Side-chain swaps in an antibody Fv directed at a DUF503 domain-containing protein

The site posed a problem of mixed chemistry: a helical face crowded with charges and amides lay beside an acidic loop and a partly hydrophobic strand. A binder had to satisfy the polar groups it buried while fitting against the nonpolar ones.

Target sequence: MFELIIKAIEVQLFIFNAYSLKDKRSVVRSLIEKIKNRFNVSICETDNLSLWNKATIAIACVSNAAAHCDQIMDKVINFIDGDDRVEVTNISTIM

Starting Fv: VH: EVQLVESGGGLVQPGGSLRLSCATSGFTFNSLKSSWVRQAPGKGLVWIGEVRPKVPYANYTPSLKDQFTISRDNAKNTLYLQMNSLRAEDTAVYYCTRLVKLRRDSNAFGFEYWGQGTLVTVSS VL: DIQMTQSPSSLSASVGDRVTITCRASQDIEKNLNWYQQKPGKAPKLLIYYADKLQSGVPSRFSGSGSGTDFTFTISSLQPEDIATYYCQQVDSSPLTFGQGTKLEIK

Every structure and binding outcome described here was computed, and none was tested experimentally. Numbering ran sequentially along each chain; binder residues carry VH or VL, and all others belong to the target.

In the starting design, the first baseline, VH CDR-H2 spanned the helix and strand, CDR-H3 lay against Asp81 and Gly82, and VL CDR-L3 met Asp74, Lys75 and Asn78. Each trial modified the baseline, which changed only when a variant outperformed it.

In trial 1, the VH p.Arg52His variant was a weaker predicted binder than the baseline. VH Arg52 had formed a salt bridge with Asp81 and rested against Ile91. Histidine hydrogen-bonded to Asp81 and touched Val88, but this shorter, mostly neutral side chain apparently could not replace the ion pair.

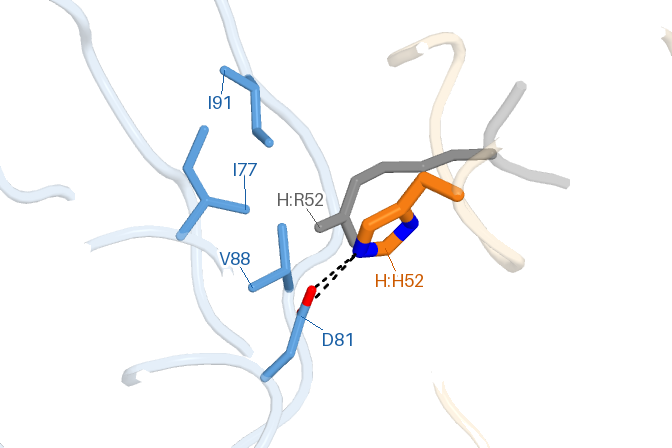
VH p.Arg52His near Asp81, Val88 and Ile91, with the old side chain gray, the new one orange and target residues blue. These views use one predicted model apiece and draw its polar contacts as dashes; the text counts only contacts that most of the models share.

Introduced in trial 2, VH p.Pro56Ala/VL p.Ser93Gly compromised predicted affinity. VH Ala56 lost proline's marginal contact with Asn90, and VL Gly93 gave up serine's packing against Lys75. Both swaps added backbone freedom, which may have loosened their loops.

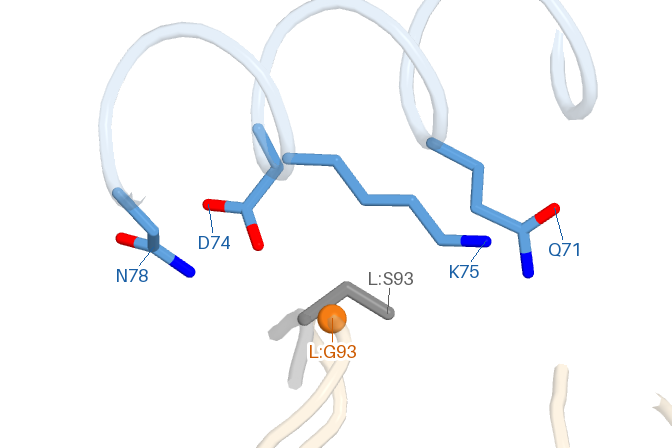
VL p.Ser93Gly beside Gln71, Asp74, Lys75 and Asn78.

As a result of VH p.Ser106Asp/VL p.Ser93Gly in trial 3, predicted affinity fell sharply, and no reliable complex emerged. VH Ser106 had grazed Gly82, so aspartate may have brought negative charge too near Asp83 and Asp84, on top of the lost side chain at VL 93.

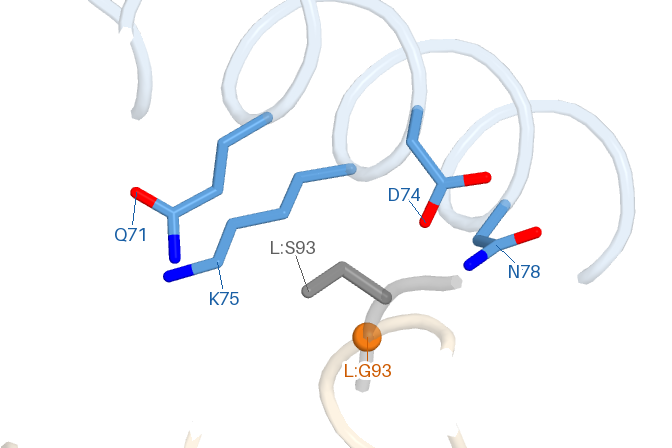
VL p.Ser93Gly with Gln71, Asp74, Lys75 and Asn78.

The VH p.Lys101Asn variant of trial 4 showed much poorer predicted binding and could not be confidently placed. VH Lys101 had lain against Gly82 in CDR-H3. Asparagine lacked both its reach and its positive charge, which probably suited the surrounding aspartates.

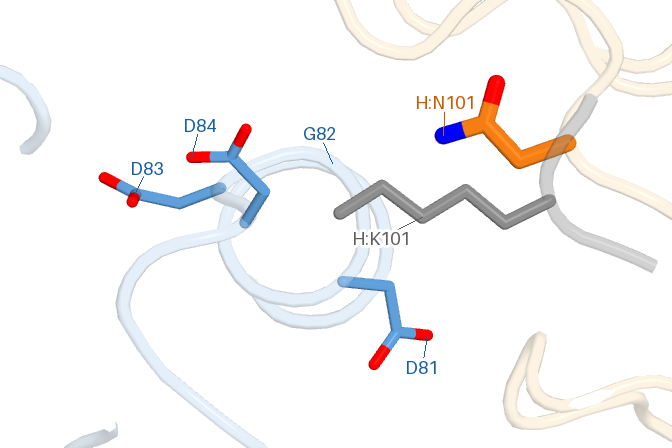
VH p.Lys101Asn near Asp81, Gly82, Asp83 and Asp84.

In trial 5, VH p.Arg52Ser made a far weaker predicted binder, with no dependable binding mode. Serine was presumably too short to reach Asp81 or cover Ile91. Together with the histidine result, this suggested a need for arginine's length and charge.

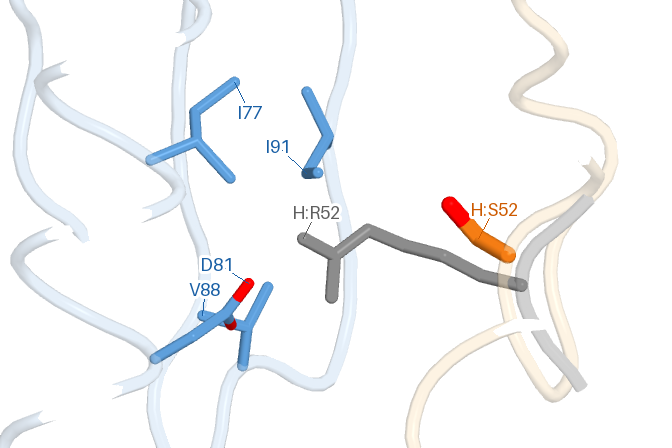
VH p.Arg52Ser laid onto the earlier design's pose, with Asp81, Val88 and Ile91.

VH p.Leu32Trp/VL p.Val91Asp, in trial 6, severely compromised modelled affinity and left the docking uncertain. VH Leu32 had only brushed Asp81, and VL Val91 Asn78. The indole may have crowded the interface, or the carboxylate may have been costly to bury.

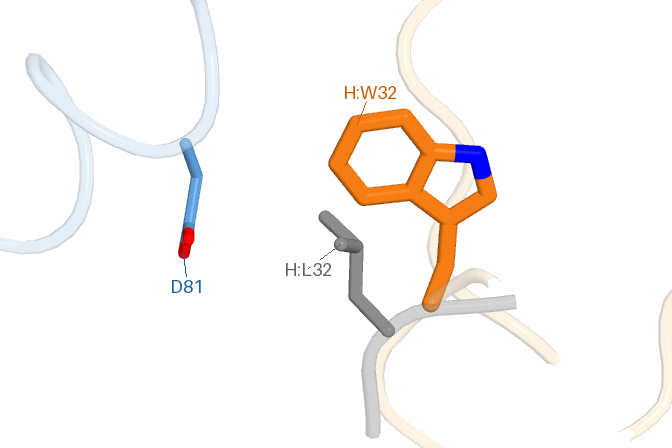
VH p.Leu32Trp beside Asp81.

With VH p.Phe109Val/VL p.Ser93Asn in trial 7, predicted affinity decreased steeply. VH Phe109 had covered Asp81 and Gly82, whereas valine made no lasting contact. VL Asn93 stayed against Lys75 and added hydrogen bonds to Asp74 and the Gln71 backbone. These may have been poor compensation for the ring, although neither swap was tested alone.

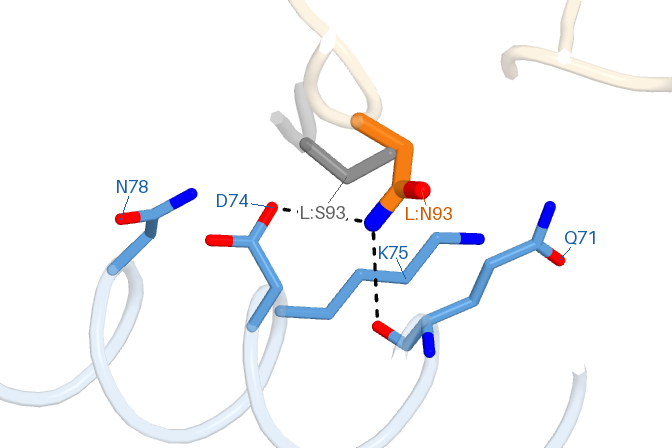
VL p.Ser93Asn among Gln71, Asp74, Lys75 and Asn78.

The VH p.Arg104Asp/p.Asn107Trp variant of trial 8 showed far poorer computed binding, without a credible complex. VH Arg104 had skirted Asp84, and VH Asn107 had hydrogen-bonded to the Gly82 backbone. Charge reversal beside an aspartate and replacement of a small amide by an indole were both plausible causes.

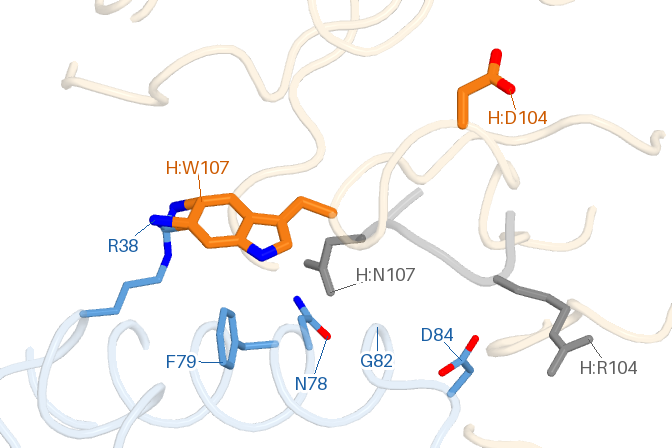
VH p.Arg104Asp/p.Asn107Trp with Asn78, Phe79, Gly82 and Asp84.

In trial 9, the VL p.Ser93Gly/p.Ser94Ala variant was predicted to bind more weakly than the baseline. VL Ala94 kept serine's backbone hydrogen bond to Asp74. VL Gly93 again lost the Lys75 contact, and the backbone bond from VL Asp92 to Asn78 disappeared, consistent with a looser CDR-L3.

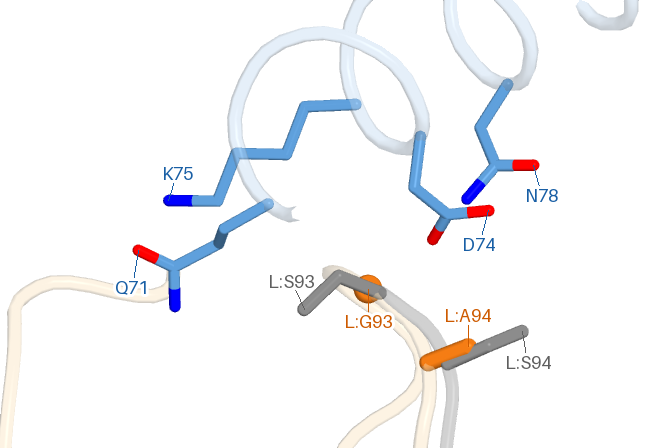
VL p.Ser93Gly/p.Ser94Ala near Asp74, Lys75 and Asn78.

Introduced in trial 10, VH p.Phe109Trp greatly reduced predicted affinity, and the Fv had no well-defined placement. The larger ring system probably did not fit where phenylalanine had lain over Asp81 and Gly82.

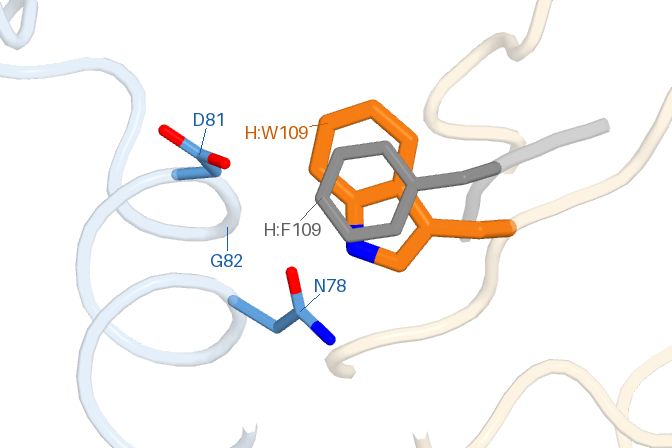
VH p.Phe109Trp near Asn78, Asp81 and Gly82.

As a result of VH p.Val55Tyr/p.Asn59Thr in trial 11, expected affinity dropped sharply and the complex became uncertain. VH Val55 had fitted against Thr89, Asn90 and Ile91, while VH Asn59 had hydrogen-bonded to Asp74. Tyrosine may have been too bulky for the strand, or threonine too short for that bond.

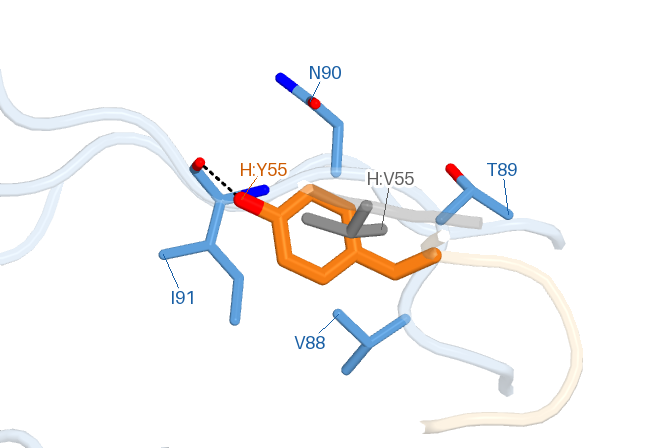
VH p.Val55Tyr along Val88, Thr89, Asn90 and Ile91.

The VL p.Ser94Ala variant of trial 12 showed better predicted binding and became the baseline. The bond to Asp74 came from the backbone and survived, so the hydroxyl appeared dispensable; the contacts did not explain the gain. This result also implicated VL Gly93 in the loss seen in trial 9.

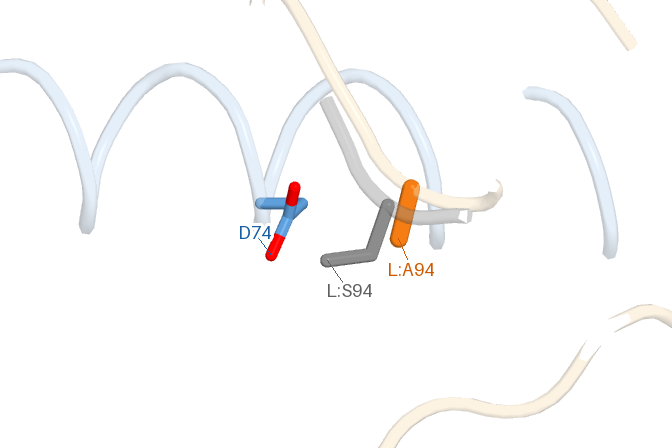
VL p.Ser94Ala beside Asp74.

In trial 13, VH p.Lys33Phe/p.Arg104Leu yielded a much weaker predicted binder that could not be reliably docked. Phenylalanine could not reproduce the hydrogen bond from VH Lys33 to Asn78, and leucine removed the cation near Asp84. Losing positive charge over this acidic surface was a likely cost.

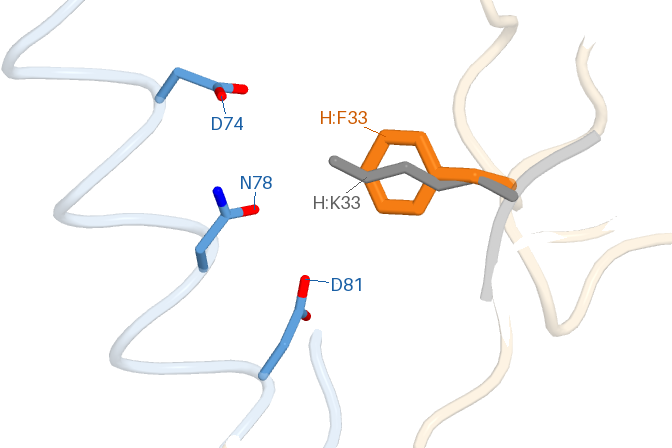
VH p.Lys33Phe laid onto the earlier design's pose, with Asp74, Asn78 and Asp81.

Introduced in trial 14, VL p.Asn32Phe/p.Ser93Pro improved predicted affinity, and both swaps were carried forward. VL Pro93 extended serine's Lys75 contact to Gln71 and Asp74, and may have stiffened the loop where glycine had relaxed it. VL Asp92 lost its Lys75 salt bridge and approached Asp74, but now bonded to Asn78 through its side chain instead of its backbone. Neither residue at VL 32 touched the target consistently, although an indirect contribution remained possible.

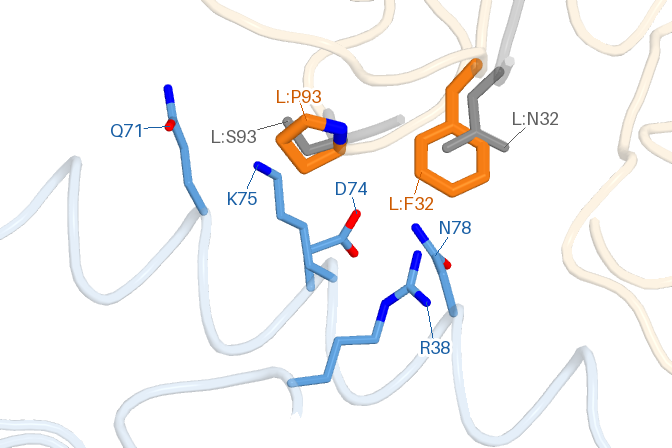
VL p.Asn32Phe/p.Ser93Pro with Gln71, Asp74, Lys75 and Asn78.

With VH p.Ser106Leu/p.Asn107Tyr in trial 15, predicted affinity decreased. In the new baseline, VH Ser106 had bonded backbone to backbone with Gly82, and VH Asn107 to the Asn78 backbone. Leucine lost contact, while tyrosine lay against Arg38, Asn78 and Phe79 and bonded to the Lys75 and Phe79 backbones. VH Lys101 also released the Asp81 backbone, suggesting that the new contacts came at the expense of CDR-H3's seating.

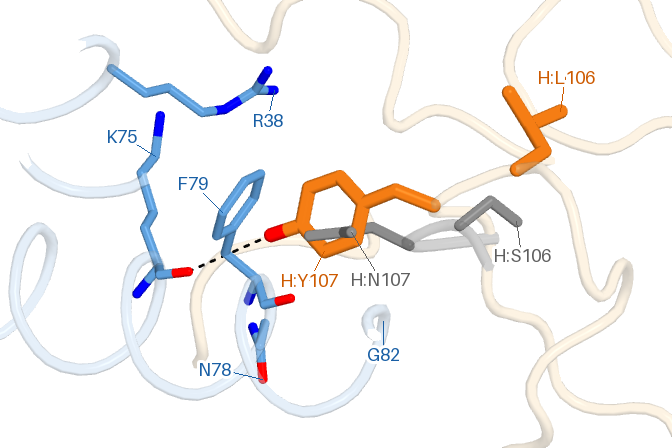
VH p.Ser106Leu/p.Asn107Tyr near Arg38, Asn78, Phe79 and Gly82.

The VH p.Asp105Asn/p.Ala108Glu variant of trial 16 showed better predicted binding and replaced the baseline. VH Asp105 had sat close to the like charges of Asp83 and Asp84. Asparagine kept the hydrogen bonds to Asp84 and packed against it, presumably relieving repulsion. VH Glu108, like alanine, made no persistent contact, and its share was unresolved. Elsewhere, VL Glu30 gained a salt bridge with Lys75, and VH Lys101 lost a bond to the Gly82 backbone.

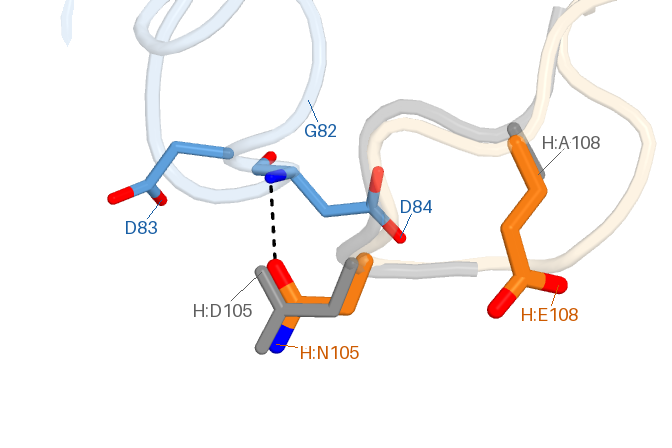
VH p.Asp105Asn/p.Ala108Glu near Gly82, Asp83 and Asp84.

In trial 17, the VH p.Phe109Leu/VL p.Asp92Tyr variant was a far weaker predicted binder, with no trustworthy complex. VH Phe109 and VL Asp92 had both pressed against Asn78, the aspartate also hydrogen-bonding to it. Removing the charge near Asp74 apparently did not offset reshaping these contacts.

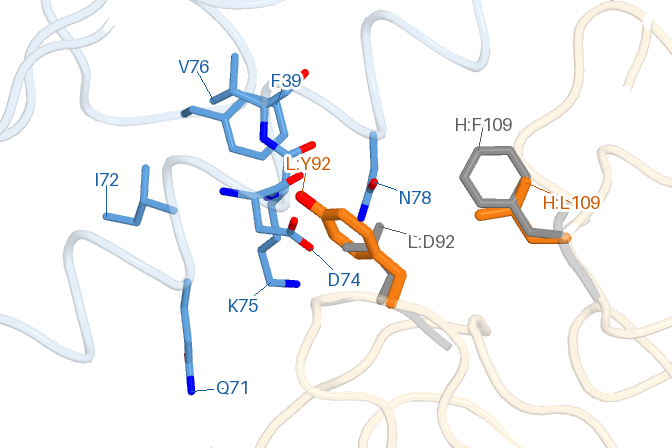
VL p.Asp92Tyr and VH p.Phe109Leu laid onto the earlier design's pose, with Asp74, Lys75 and Asn78.

The best design combined VH p.Asp105Asn/p.Ala108Glu with VL p.Asn32Phe/p.Ser93Pro/p.Ser94Ala. It was predicted to bind far better than the start, through a confidently modelled interface.

Final Fv: VH: EVQLVESGGGLVQPGGSLRLSCATSGFTFNSLKSSWVRQAPGKGLVWIGEVRPKVPYANYTPSLKDQFTISRDNAKNTLYLQMNSLRAEDTAVYYCTRLVKLRRNSNEFGFEYWGQGTLVTVSS VL: DIQMTQSPSSLSASVGDRVTITCRASQDIEKFLNWYQQKPGKAPKLLIYYADKLQSGVPSRFSGSGSGTDFTFTISSLQPEDIATYYCQQVDPAPLTFGQGTKLEIK

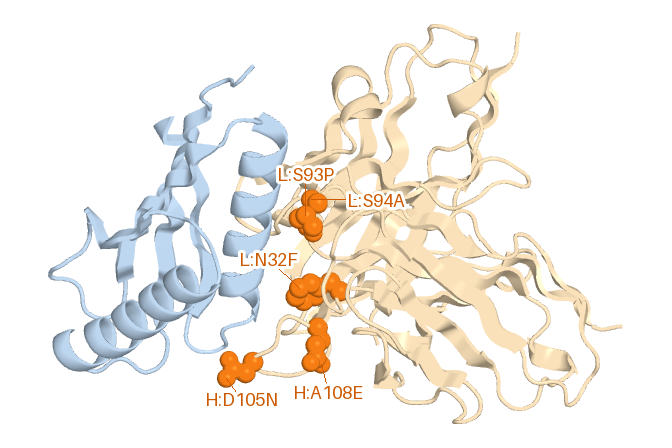
The final complex, with the target pale blue, the binder pale orange and the changed side chains as orange spheres.

Overall, the predictions favored long cations facing the target's aspartates, with VH Arg52 at Asp81 and VH Lys101 and Arg104 at Asp84, and a neutral amide at VH 105. Around Asn78 they favored VH Lys33, Asn107 and Phe109 together with VL Asp92. Compact VL Pro93 and Ala94 suited the helix, VH Asn59 bonded to Asp74, VL Glu30 paired with Arg38 and Lys75, and VH Val55 and Tyr57 covered the strand. Many of these preferences rested on paired swaps or on contacts alone. The predictions argued against shortening VH 52 or 101, placing acids beside the acidic loop, using glycine at VL 93, resizing the VH 109 ring, or forcing large aromatics into existing contacts.